User: The target is a Chthonomonas protein annotated as a ferredoxin subunit of nitrite reductase and ring-hydroxylating dioxygenases.

Target sequence: MQWRRVAVAQMADLLPGRGLTVSLNEERECTLFLHEGRCYAVGSLCPHQNAPLCNGYLEEGEILVCRRHGFRFSLQTGECLTIGGYGIPTYPVEIEEASGTIFVSFLDDLS

Starting antibody Fv, with heavy (HC) and light (LC) chains each numbered sequentially: VH: QVQLKQSGPGLVQPSQSLSITCTVSGFSLTDVHVHWVRQSPGKGLEWLGVIDDDGSTNYNTPFTSRLSINKDNSKSQVFFKMNSLQSNDTAIYYCARVAIDSYSVMRYWGQGTLVTVSA VL: DILLTQSPVILSVSPGERVSFSCRASQSIGNNLHWYQQRTNGSPRLLIKYASTLADGIPSRFSGSGSGTDFTLSINSVESEDIADYYCQQGYDGTLTFGAGTKLELK

Modelled complex:
């Protein structure tokens, strides 16, 4: 396993409150959300029955809500606020201010 | 090498059941979702359902009463069963692999299984 | 269900020509739209994921664009090996649907 830092999108590609799913590599993905000027990268699936999170919506307090059953997750920590023991992964995000390029870091499973 | 190999073609009588085994190699079934899709002249490509990494299933609404997908992680096998087949169920049936953190991107496909339902 | 409408049904081209395939969704699906190639007697082959990301191993002459409801797959210079059927597929709401396909053939 090796840390990788990948350019995934431009800040201009993000629409506030809407998910943008991006590739990390040929097997890995995450979903970006823009909330109050800050970009977050989280896992793309709700752990409850693997509902896609790209169509989720944001609530005040940096909360992502899955549309299938209303499960609520912190964008900062990935913790499920609805039921204990659930969570989604979060990924470090860096913005290159001069270009607006969004970078995401993840642990890559190299063969 | 990532591979999905399906059990061979079948001739099924009306009202009988279809069983297809998808045997996978090059990855663990606990790390992926496996979808089933069929392709017929009448309806084209049609999603049937999925079995997730944890064994949970989701079936397309028209098939919920007659479709059952199961797996055995230790044998690297996914089992597709559909009951009460009729002539319009004649199709090529595929299993397809999706990575654990994705839901809908079918990167790897089985070779397909032609199923013919006789009149 | 989210309906995907592909047009045209058939594209006839000469080698070296640019070609574009259209897929229109019955509601907004963001970027959750994937493109597949299927050659005669073959399984579907992923070309483009999430509207515009080229799948690994796919030639750079393929490209995808669009978001919301209108999506396009393009081949900038058709080769004989590109003769196949092309399908779009969505996964926005956890139910997967496919378009009816566009056949690419040689003139």
């Amino acid at each position: 396993m090796q840390w990788r830092r990948v350019a995934v999108a431009q800040m201009a590609d993000l629409l506030p409150g809407r998910g943008l799913t991006v590739s990390l590599n040929e097997e890995r993905e995450c979903t970006l959300f823009l909330h109050e000027g800050r970009c977050y990268a989280v896992g793309s699936l709700c752990p409850h029955q693997n509902a896609p999170l790209c169509n989720g919506y944001l609530e005040e307090g940096e909360i992502l809500v899955c549309r299938r059953h209303g499960f609520r997750f912190s964008l900062q920590t990935g913790e499920c606020l609805t039921i204990g023991g659930y969570g989604i992964p979060t990924y470090p995000v860096e913005i290159e201010e001069a270009s607006g390029t969004i970078f995401v870091s993840f642990l890559d499973d190299l063969s | 090498q990532v591979q999905l190999k399906q059990s061979g073609p079948g001739l099924v009588q009306p009202s009988q059941s279809l069983s297809i085994t998808c045997t996978v190699s090059g990855f663990s079934l606990t790390d992926v979702h496996v979808h089933w899709v069929r392709q017929s002249p009448g309806k084209g490509l049609e999603w049937l359902g999925v079995i997730d990494d944890d064994g949970s299933t989701n079936y397309n609404t028209p098939f919920t009463s007659r479709l059952s997908i199961n797996k055995d992680n230790s044998k690297s096998q996914v089992f597709f069963k559909m009951n009460s087949l009729q002539s319009n169920d004649t199709a090529i049936y595929y299993c397809a692999r999706v990575a654990i953190d994705s839901y809908s991107v079918m990167r790897y496909w089985g070779q397909g299984t032609l199923v013919t339902v006789s009149a | 269900d989210i309906l995907l409408t592909q047009s045209p049904v058939i594209l006839s081209v000469s080698p070296g020509e640019r070609v574009s395939f259209s897929c229109r969704a019955s509601q907004s699906i963001g970027n959750n739209l994937h493109w597949y190639q299927q050659r005669t007697n073959g399984s579907p082959r992923l070309l483009i994921k999430y509207a515009s990301t080229l799948a690994d191993g796919i030639p750079s002459r393929f490209s995808g664009s669009g978001s919301g409801t209108d999506f396009t797959l393009s081949i900038n210079s058709v080769e004989s090996e590109d003769i196949a059927d092309y399908y779009c597929q969505q996964g926005y709401d956890g139910t997967l649907t496919f378009g009816a396909g566009t056949k690419l053939e040689l003139k």

Reply: Every structure and effect described here comes from a computed prediction of the interface, not from measurement.

User: Estimate whether HC R107I + LC G94S improves, impairs, or maintains binding.

Reply: It likely impairs binding greatly. HC Arg107 forms a salt bridge with target Glu26, which isoleucine cannot do, while LC Gly94 only grazes target Pro52 and Arg68. The candidate cannot be placed reliably on the target, so its new contacts are unknown. The starting design remains the reference.

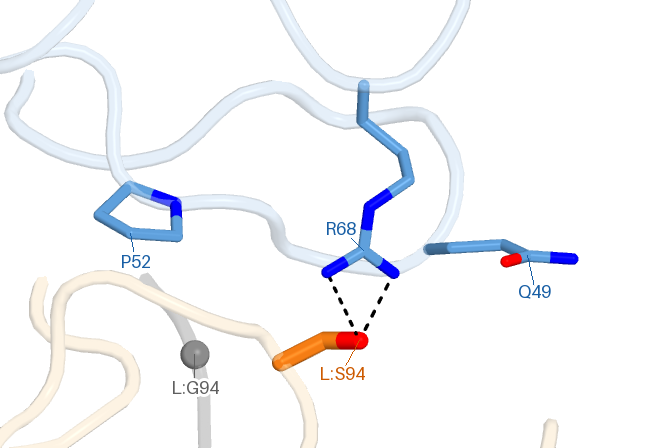
LC G94S is shown with target Gln49, Pro52 and Arg68, with the old residue in gray, the new in orange and the target's in blue. Here and below, any dashes link polar atoms that lie close in one sampled model; the discussion ignores those that don't recur across predictions.

User: What's the likely effect of HC D52Y + LC Y92F?

Reply: Likely a large loss in binding. HC Asp52 hydrogen-bonds to target Asn50, and LC Tyr92 rests against target Cys54 and Asn55. One edit adds bulk and the other removes a hydroxyl, but with no dependable model of the complex, neither can be singled out.

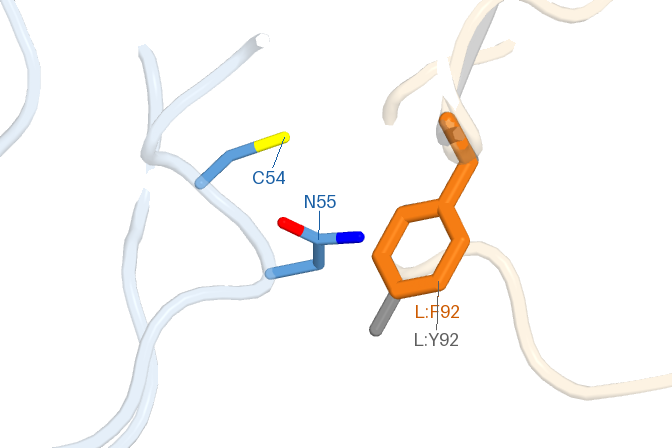
LC Y92F is overlaid on the reference pose beside target Cys54 and Asn55.

User: Tell me whether HC N58D + HC S102N + LC G30Y affects binding.

Reply: It seems to: predicted binding weakens sharply. In the reference, HC Ser102 hydrogen-bonds to target Glu29, HC Asn58 brushes target Arg68, and LC Gly30 has no consistent partner. A disturbed hydrogen bond or crowding by the new ring could matter, but the candidate's position is too uncertain to tell.

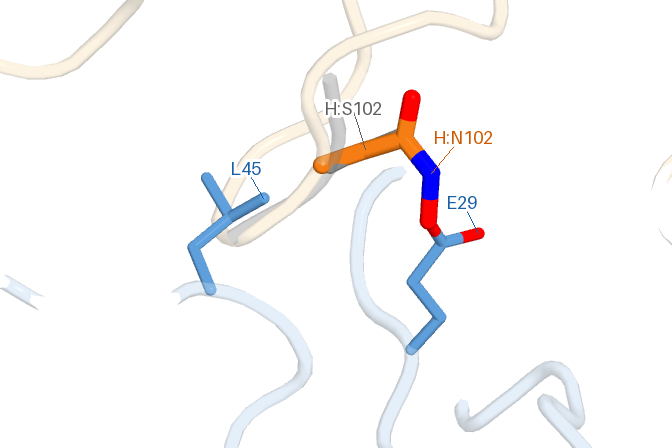
HC S102N is shown with target Glu29 and Leu45.

User: Is binding gained or reduced with LC G30F + LC D56R + LC Y92R?

Reply: Greatly reduced, by prediction. LC Asp56 lies near target Glu26, so arginine there could in principle relieve repulsion. However, the candidate also puts a ring at LC Gly30 and removes the LC Tyr92 ring from target Cys54 and Asn55. No reliable arrangement emerges to separate these effects.

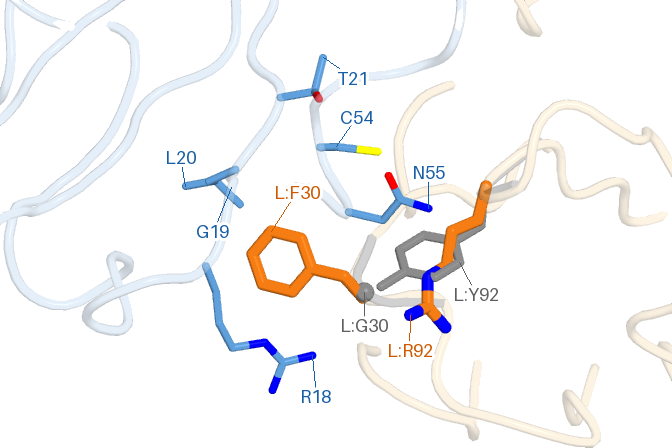
LC Y92R + LC G30F is overlaid on the reference pose near target Arg18, Leu20, Cys54 and Asn55.

User: Estimate whether LC S28H + LC G94E improves, impairs, or maintains binding.

Reply: It likely improves binding, and this candidate becomes the reference. LC Ser28 has no stable contact, whereas histidine lies against target Arg18. Where glycine hardly reaches, LC Glu94 meets target Pro52 and forms a salt bridge with target Arg68. That charge pairing is a plausible source of the gain, though either edit may contribute.

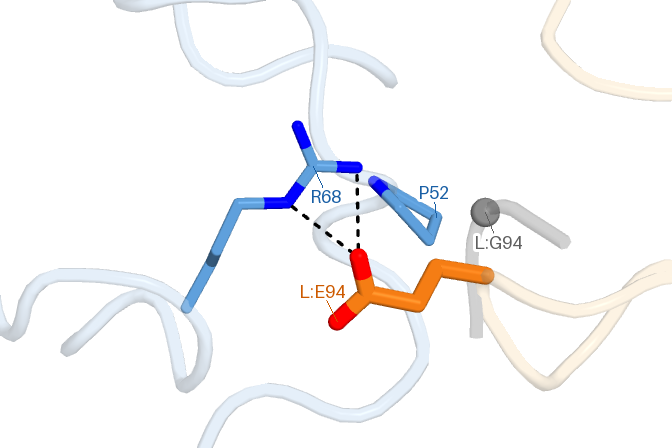
LC G94E is shown with target Pro52 and Arg68.

User: What's the likely effect of LC N31T + LC D56Y + LC E94L?

Reply: Likely a loss in binding. LC Thr31 still touches target Leu20 but lacks asparagine's hydrogen bond to the target Thr21 backbone. LC Leu94 contacts target Ala51 and Arg68 without glutamate's salt bridge. LC Tyr56 stays against target Glu26 and removes a like charge, but the two lost polar links seem to outweigh any benefit.

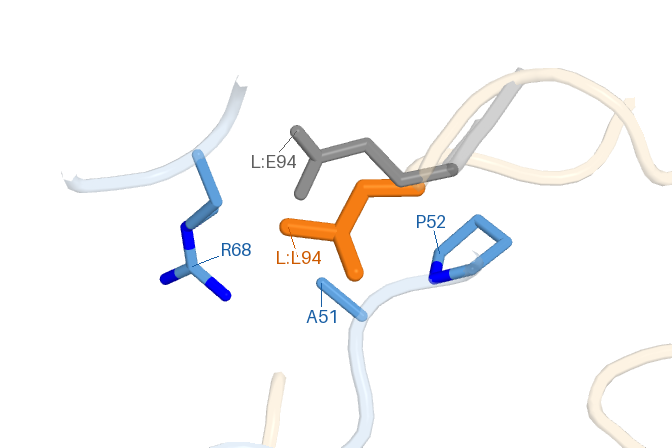
LC E94L is shown with target Ala51, Pro52 and Arg68.

User: Tell me whether HC D52Q + HC Y103I + LC E94Y affects binding.

Reply: It seems to: modelled binding is far weaker. HC Gln52 keeps the hydrogen bond to target Asn50 and also reaches target Gln49. HC Ile103 retains target Leu45 but trades target Pro52 for Asn50. LC Tyr94 offers target Arg68 a hydrogen bond in place of a salt bridge. Losing the HC ring and the LC charge may explain the drop, despite new hydrogen bonds between HC Ile100 and target Glu27.

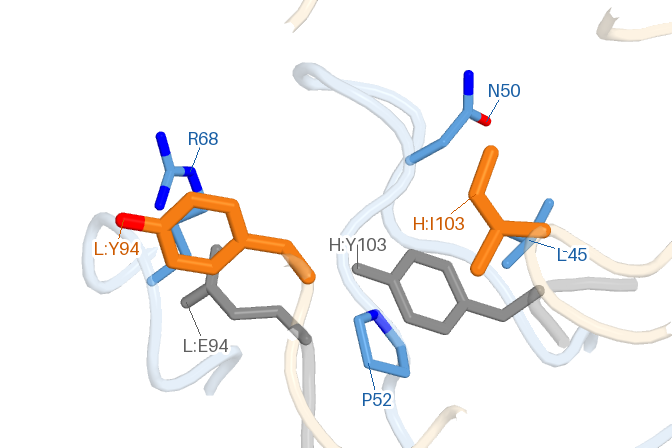
HC Y103I + LC E94Y is shown with target Leu45, Asn50, Pro52 and Arg68.

User: Is binding gained or reduced with HC H33N + HC D52L + LC N31L?

Reply: It is predicted to be much reduced. In the reference, HC His33 sits against target Leu45 and Asn50, HC Asp52 hydrogen-bonds to target Asn50, and LC Asn31 bonds to the target Thr21 backbone. Leucine side chains can make neither bond, which may contribute, but there is no trustworthy bound structure to check.

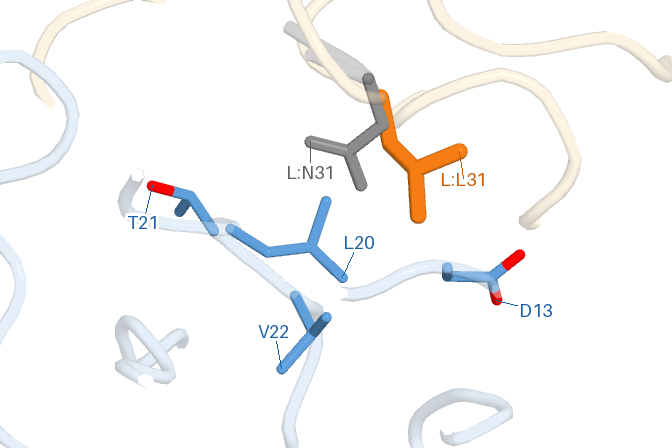
LC N31L is shown with target Asp13, Leu20, Thr21 and Val22.

User: Estimate whether HC A99P + HC D101T + LC G30N improves, impairs, or maintains binding.

Reply: It likely improves binding greatly, making this the new reference. Unlike glycine, LC Asn30 engages the target extensively, touching Leu15 and Arg18 and hydrogen-bonding to Arg18 and the backbones of Gly19 and Cys54. An amide both donates and accepts hydrogen bonds, which seems to suit this site.

HC Thr101 gives up aspartate's salt bridge with target Arg28, but keeps a bond to the target backbone at Glu29 and adds one at Glu27. HC Pro99 contacts target Glu27 as alanine does and may stiffen its loop. HC Asp53 loses a bond to target Asn50. No single edit can be credited with the gain.

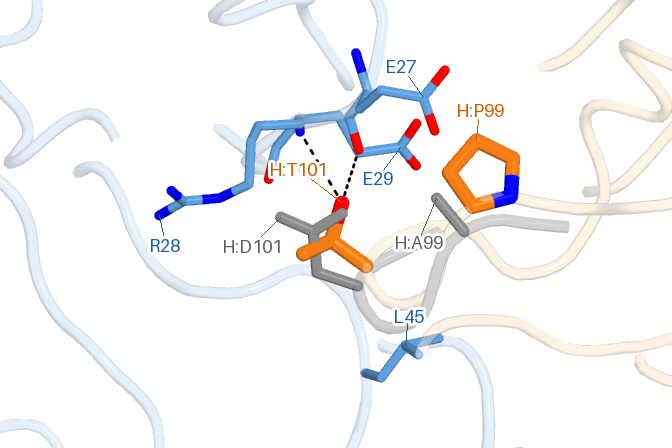
HC D101T + HC A99P is shown with target Glu27, Arg28, Glu29 and Leu45.

User: What's the likely effect of HC Y108R + LC Y50R + LC Y92Q?

Reply: Likely a large loss in binding. LC Arg50 stays on target Thr21 and replaces tyrosine's hydrogen bond to target Glu29 with a salt bridge. LC Gln92 keeps its backbone bond to target Asn55 but loses the ring's packing there and at target Cys54. HC Arg108 loses a marginal contact with target Glu27. Elsewhere, HC Tyr103 leaves target Leu45, and LC Asn30 loses target Leu15 and its bond to target Arg18. The new charge pair apparently cannot compensate.

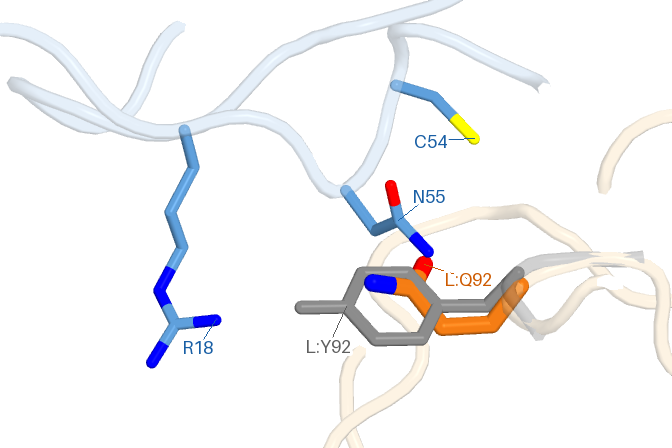
LC Y92Q is shown with target Arg18, Cys54 and Asn55.

User: Tell me whether HC D52F + LC N32Q + LC D56N affects binding.

Reply: It seems to: predicted binding improves, and the reference takes on all three edits. LC Asn56 turns a like-charge encounter with target Glu26 into a hydrogen bond. LC Gln32 stays against target Cys54 and adds a bond to target Thr21, probably through its longer reach. HC Phe52 rests on target Asn50 without aspartate's hydrogen bond. The gains seem to outweigh that loss, along with those of the HC Arg107 salt bridge to target Glu27 and the LC Tyr92 contact with target Cys54.

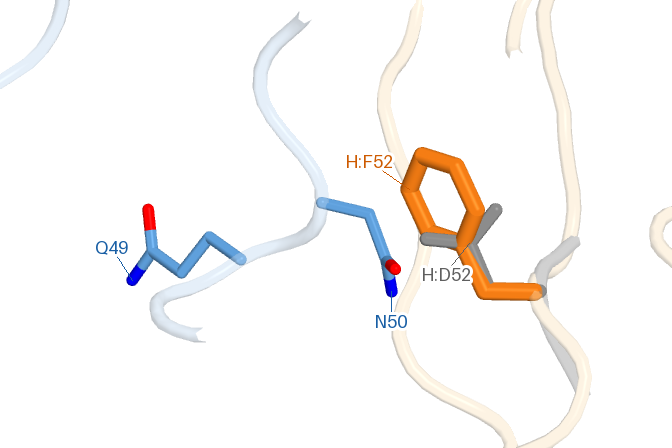
HC D52F is shown with target Gln49 and Asn50.

User: Is binding gained or reduced with LC N31L + LC E94N?

Reply: Sharply reduced, in the prediction. LC Leu31 keeps target Leu20 but drops the bond to the target Thr21 backbone. LC Asn94 keeps target Pro52 but loses the salt bridge with target Arg68. LC Asn30 also sheds part of its network, while HC Ser102 gains packing against target Glu29. Simple contact appears a poor substitute for the polar links at the edited sites.

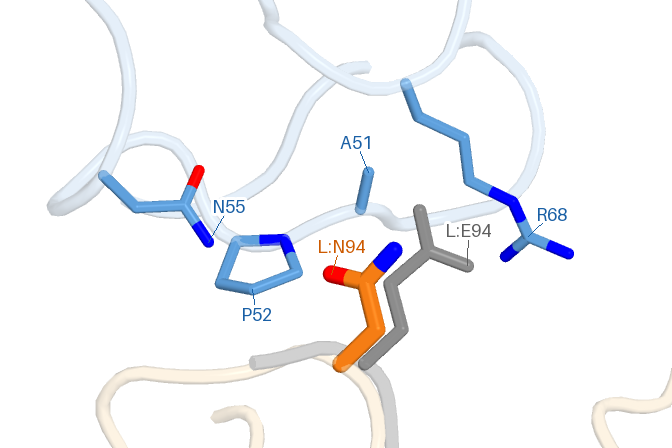
LC E94N is shown with target Ala51, Pro52, Asn55 and Arg68.

User: Estimate whether HC D54Q + HC Y103K + LC Y50I improves, impairs, or maintains binding.

Reply: It likely impairs binding severely. LC Ile50 touches target Val22 and Ser23, abandoning tyrosine's contacts with target Thr21 and Glu29, and LC Asn30 loses packing against target Leu15 and Arg18. HC Lys103 still meets target Leu45 and Pro52, but brings a charge to nonpolar neighbours. These changes may outweigh the new hydrogen bonds from HC Gln54 to target Asn50, which aspartate only skims, and from LC Lys49 to the target Asn25 backbone.

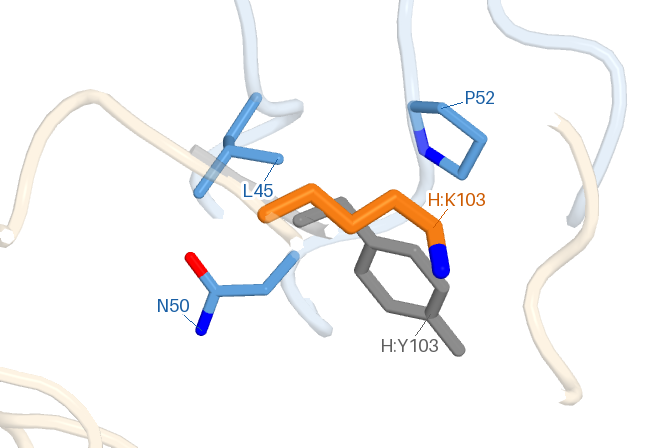
HC Y103K is shown with target Leu45, Asn50 and Pro52.

User: What's the likely effect of HC V105L + HC Y108V + LC Y92P?

Reply: Likely a large loss in binding. HC Leu105, like valine, only grazes target Glu29, and HC Val108 loses a faint contact with target Glu27. LC Pro92 preserves the backbone bond to target Asn55 but not the packing. HC Tyr103 leaves target Leu45, and LC Asn30 loses target Leu15 and its bond to target Arg18. The loops may shift unfavorably, even though HC Arg107 gains contact with target Glu26 and a salt bridge with target Glu27.

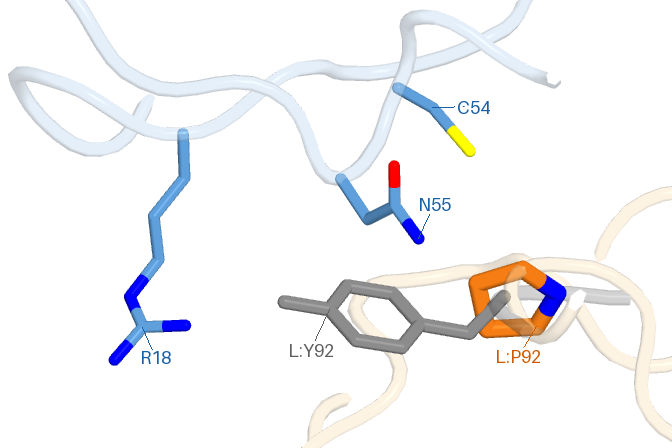
LC Y92P is shown with target Arg18, Cys54 and Asn55.

User: Tell me whether LC N30Q + LC Y50Q affects binding.

Reply: It seems to: computed binding weakens greatly. LC Gln30 still touches target Arg18 but loses target Leu15 and all of asparagine's hydrogen bonds, suggesting that the extra methylene misplaces the amide. LC Gln50 keeps target Thr21 and bonds to target Ser23 and Glu29, but lacks the ring's packing on the latter. Added contacts from HC Ser102 to target Glu29 and from LC Tyr92 to target Cys54 do not appear to make up for this.

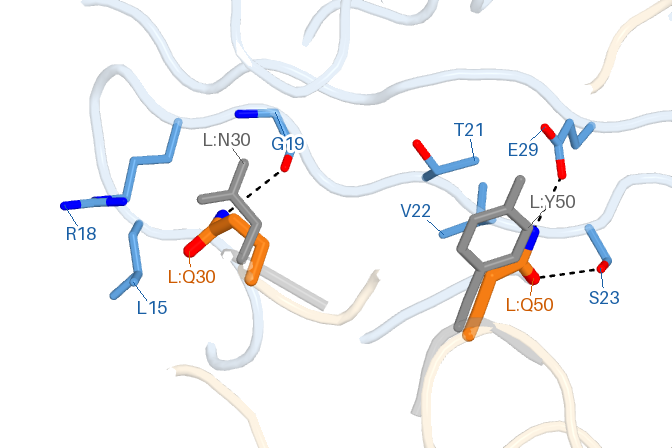
LC N30Q + LC Y50Q is shown with target Leu15, Arg18, Gly19, Thr21, Ser23 and Glu29.

User: Which design is best overall?

Reply: The current reference, which is predicted to bind far better than the start. It carries HC D52F + HC A99P + HC D101T + LC S28H + LC G30N + LC N32Q + LC D56N + LC G94E.

Its sequence: VH: QVQLKQSGPGLVQPSQSLSITCTVSGFSLTDVHVHWVRQSPGKGLEWLGVIFDDGSTNYNTPFTSRLSINKDNSKSQVFFKMNSLQSNDTAIYYCARVPITSYSVMRYWGQGTLVTVSA VL: DILLTQSPVILSVSPGERVSFSCRASQHINNQLHWYQQRTNGSPRLLIKYASTLANGIPSRFSGSGSGTDFTLSINSVESEDIADYYCQQGYDETLTFGAGTKLELK

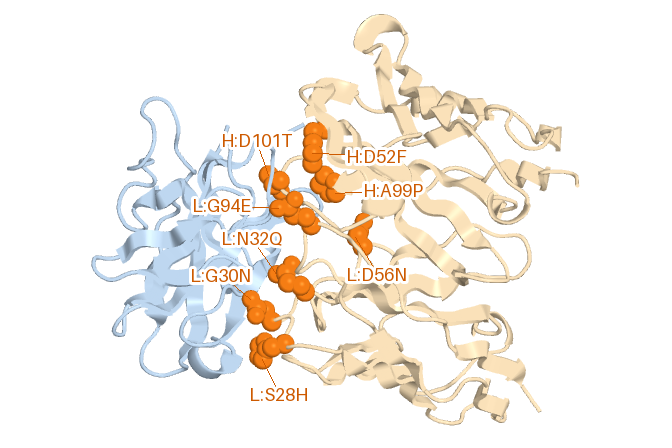
The final complex is shown with the target in pale blue, the binder in pale orange and side chains that differ from the start as orange spheres.

User: What does this target want from a binder?

Reply: The predictions favor well-placed polar groups supported by aromatic packing, though the edits come in groups, so each position's preference is an inference.

On the light chain, they favor short amides at LC Asn30 and LC Asn31 for the target backbone at Gly19, Thr21 and Cys54, flanked by LC His28 on target Arg18 and the longer amide of LC Gln32 on target Thr21. They also favor an acid, LC Glu94, opposite target Arg68, and neutral LC Asn56 beside target Glu26. LC Lys49 adds a bond to target Ser23.

On the heavy chain, the favored design meets target Glu27 and Glu29 with the positive charge of HC Arg97, the packing of HC Pro99 and the small hydroxyl side chains of HC Thr101 and HC Ser102. HC Phe52 is accommodated against target Asn50.

Three tyrosines appear worth keeping: LC Tyr50 on target Thr21 and Glu29, LC Tyr92 on target Asn55, and HC Tyr103 on target Leu45 and Pro52. The predictions argue against replacing those rings, putting anything larger than asparagine at LC position 30, removing the amide of LC Asn31, or neutralizing LC Glu94.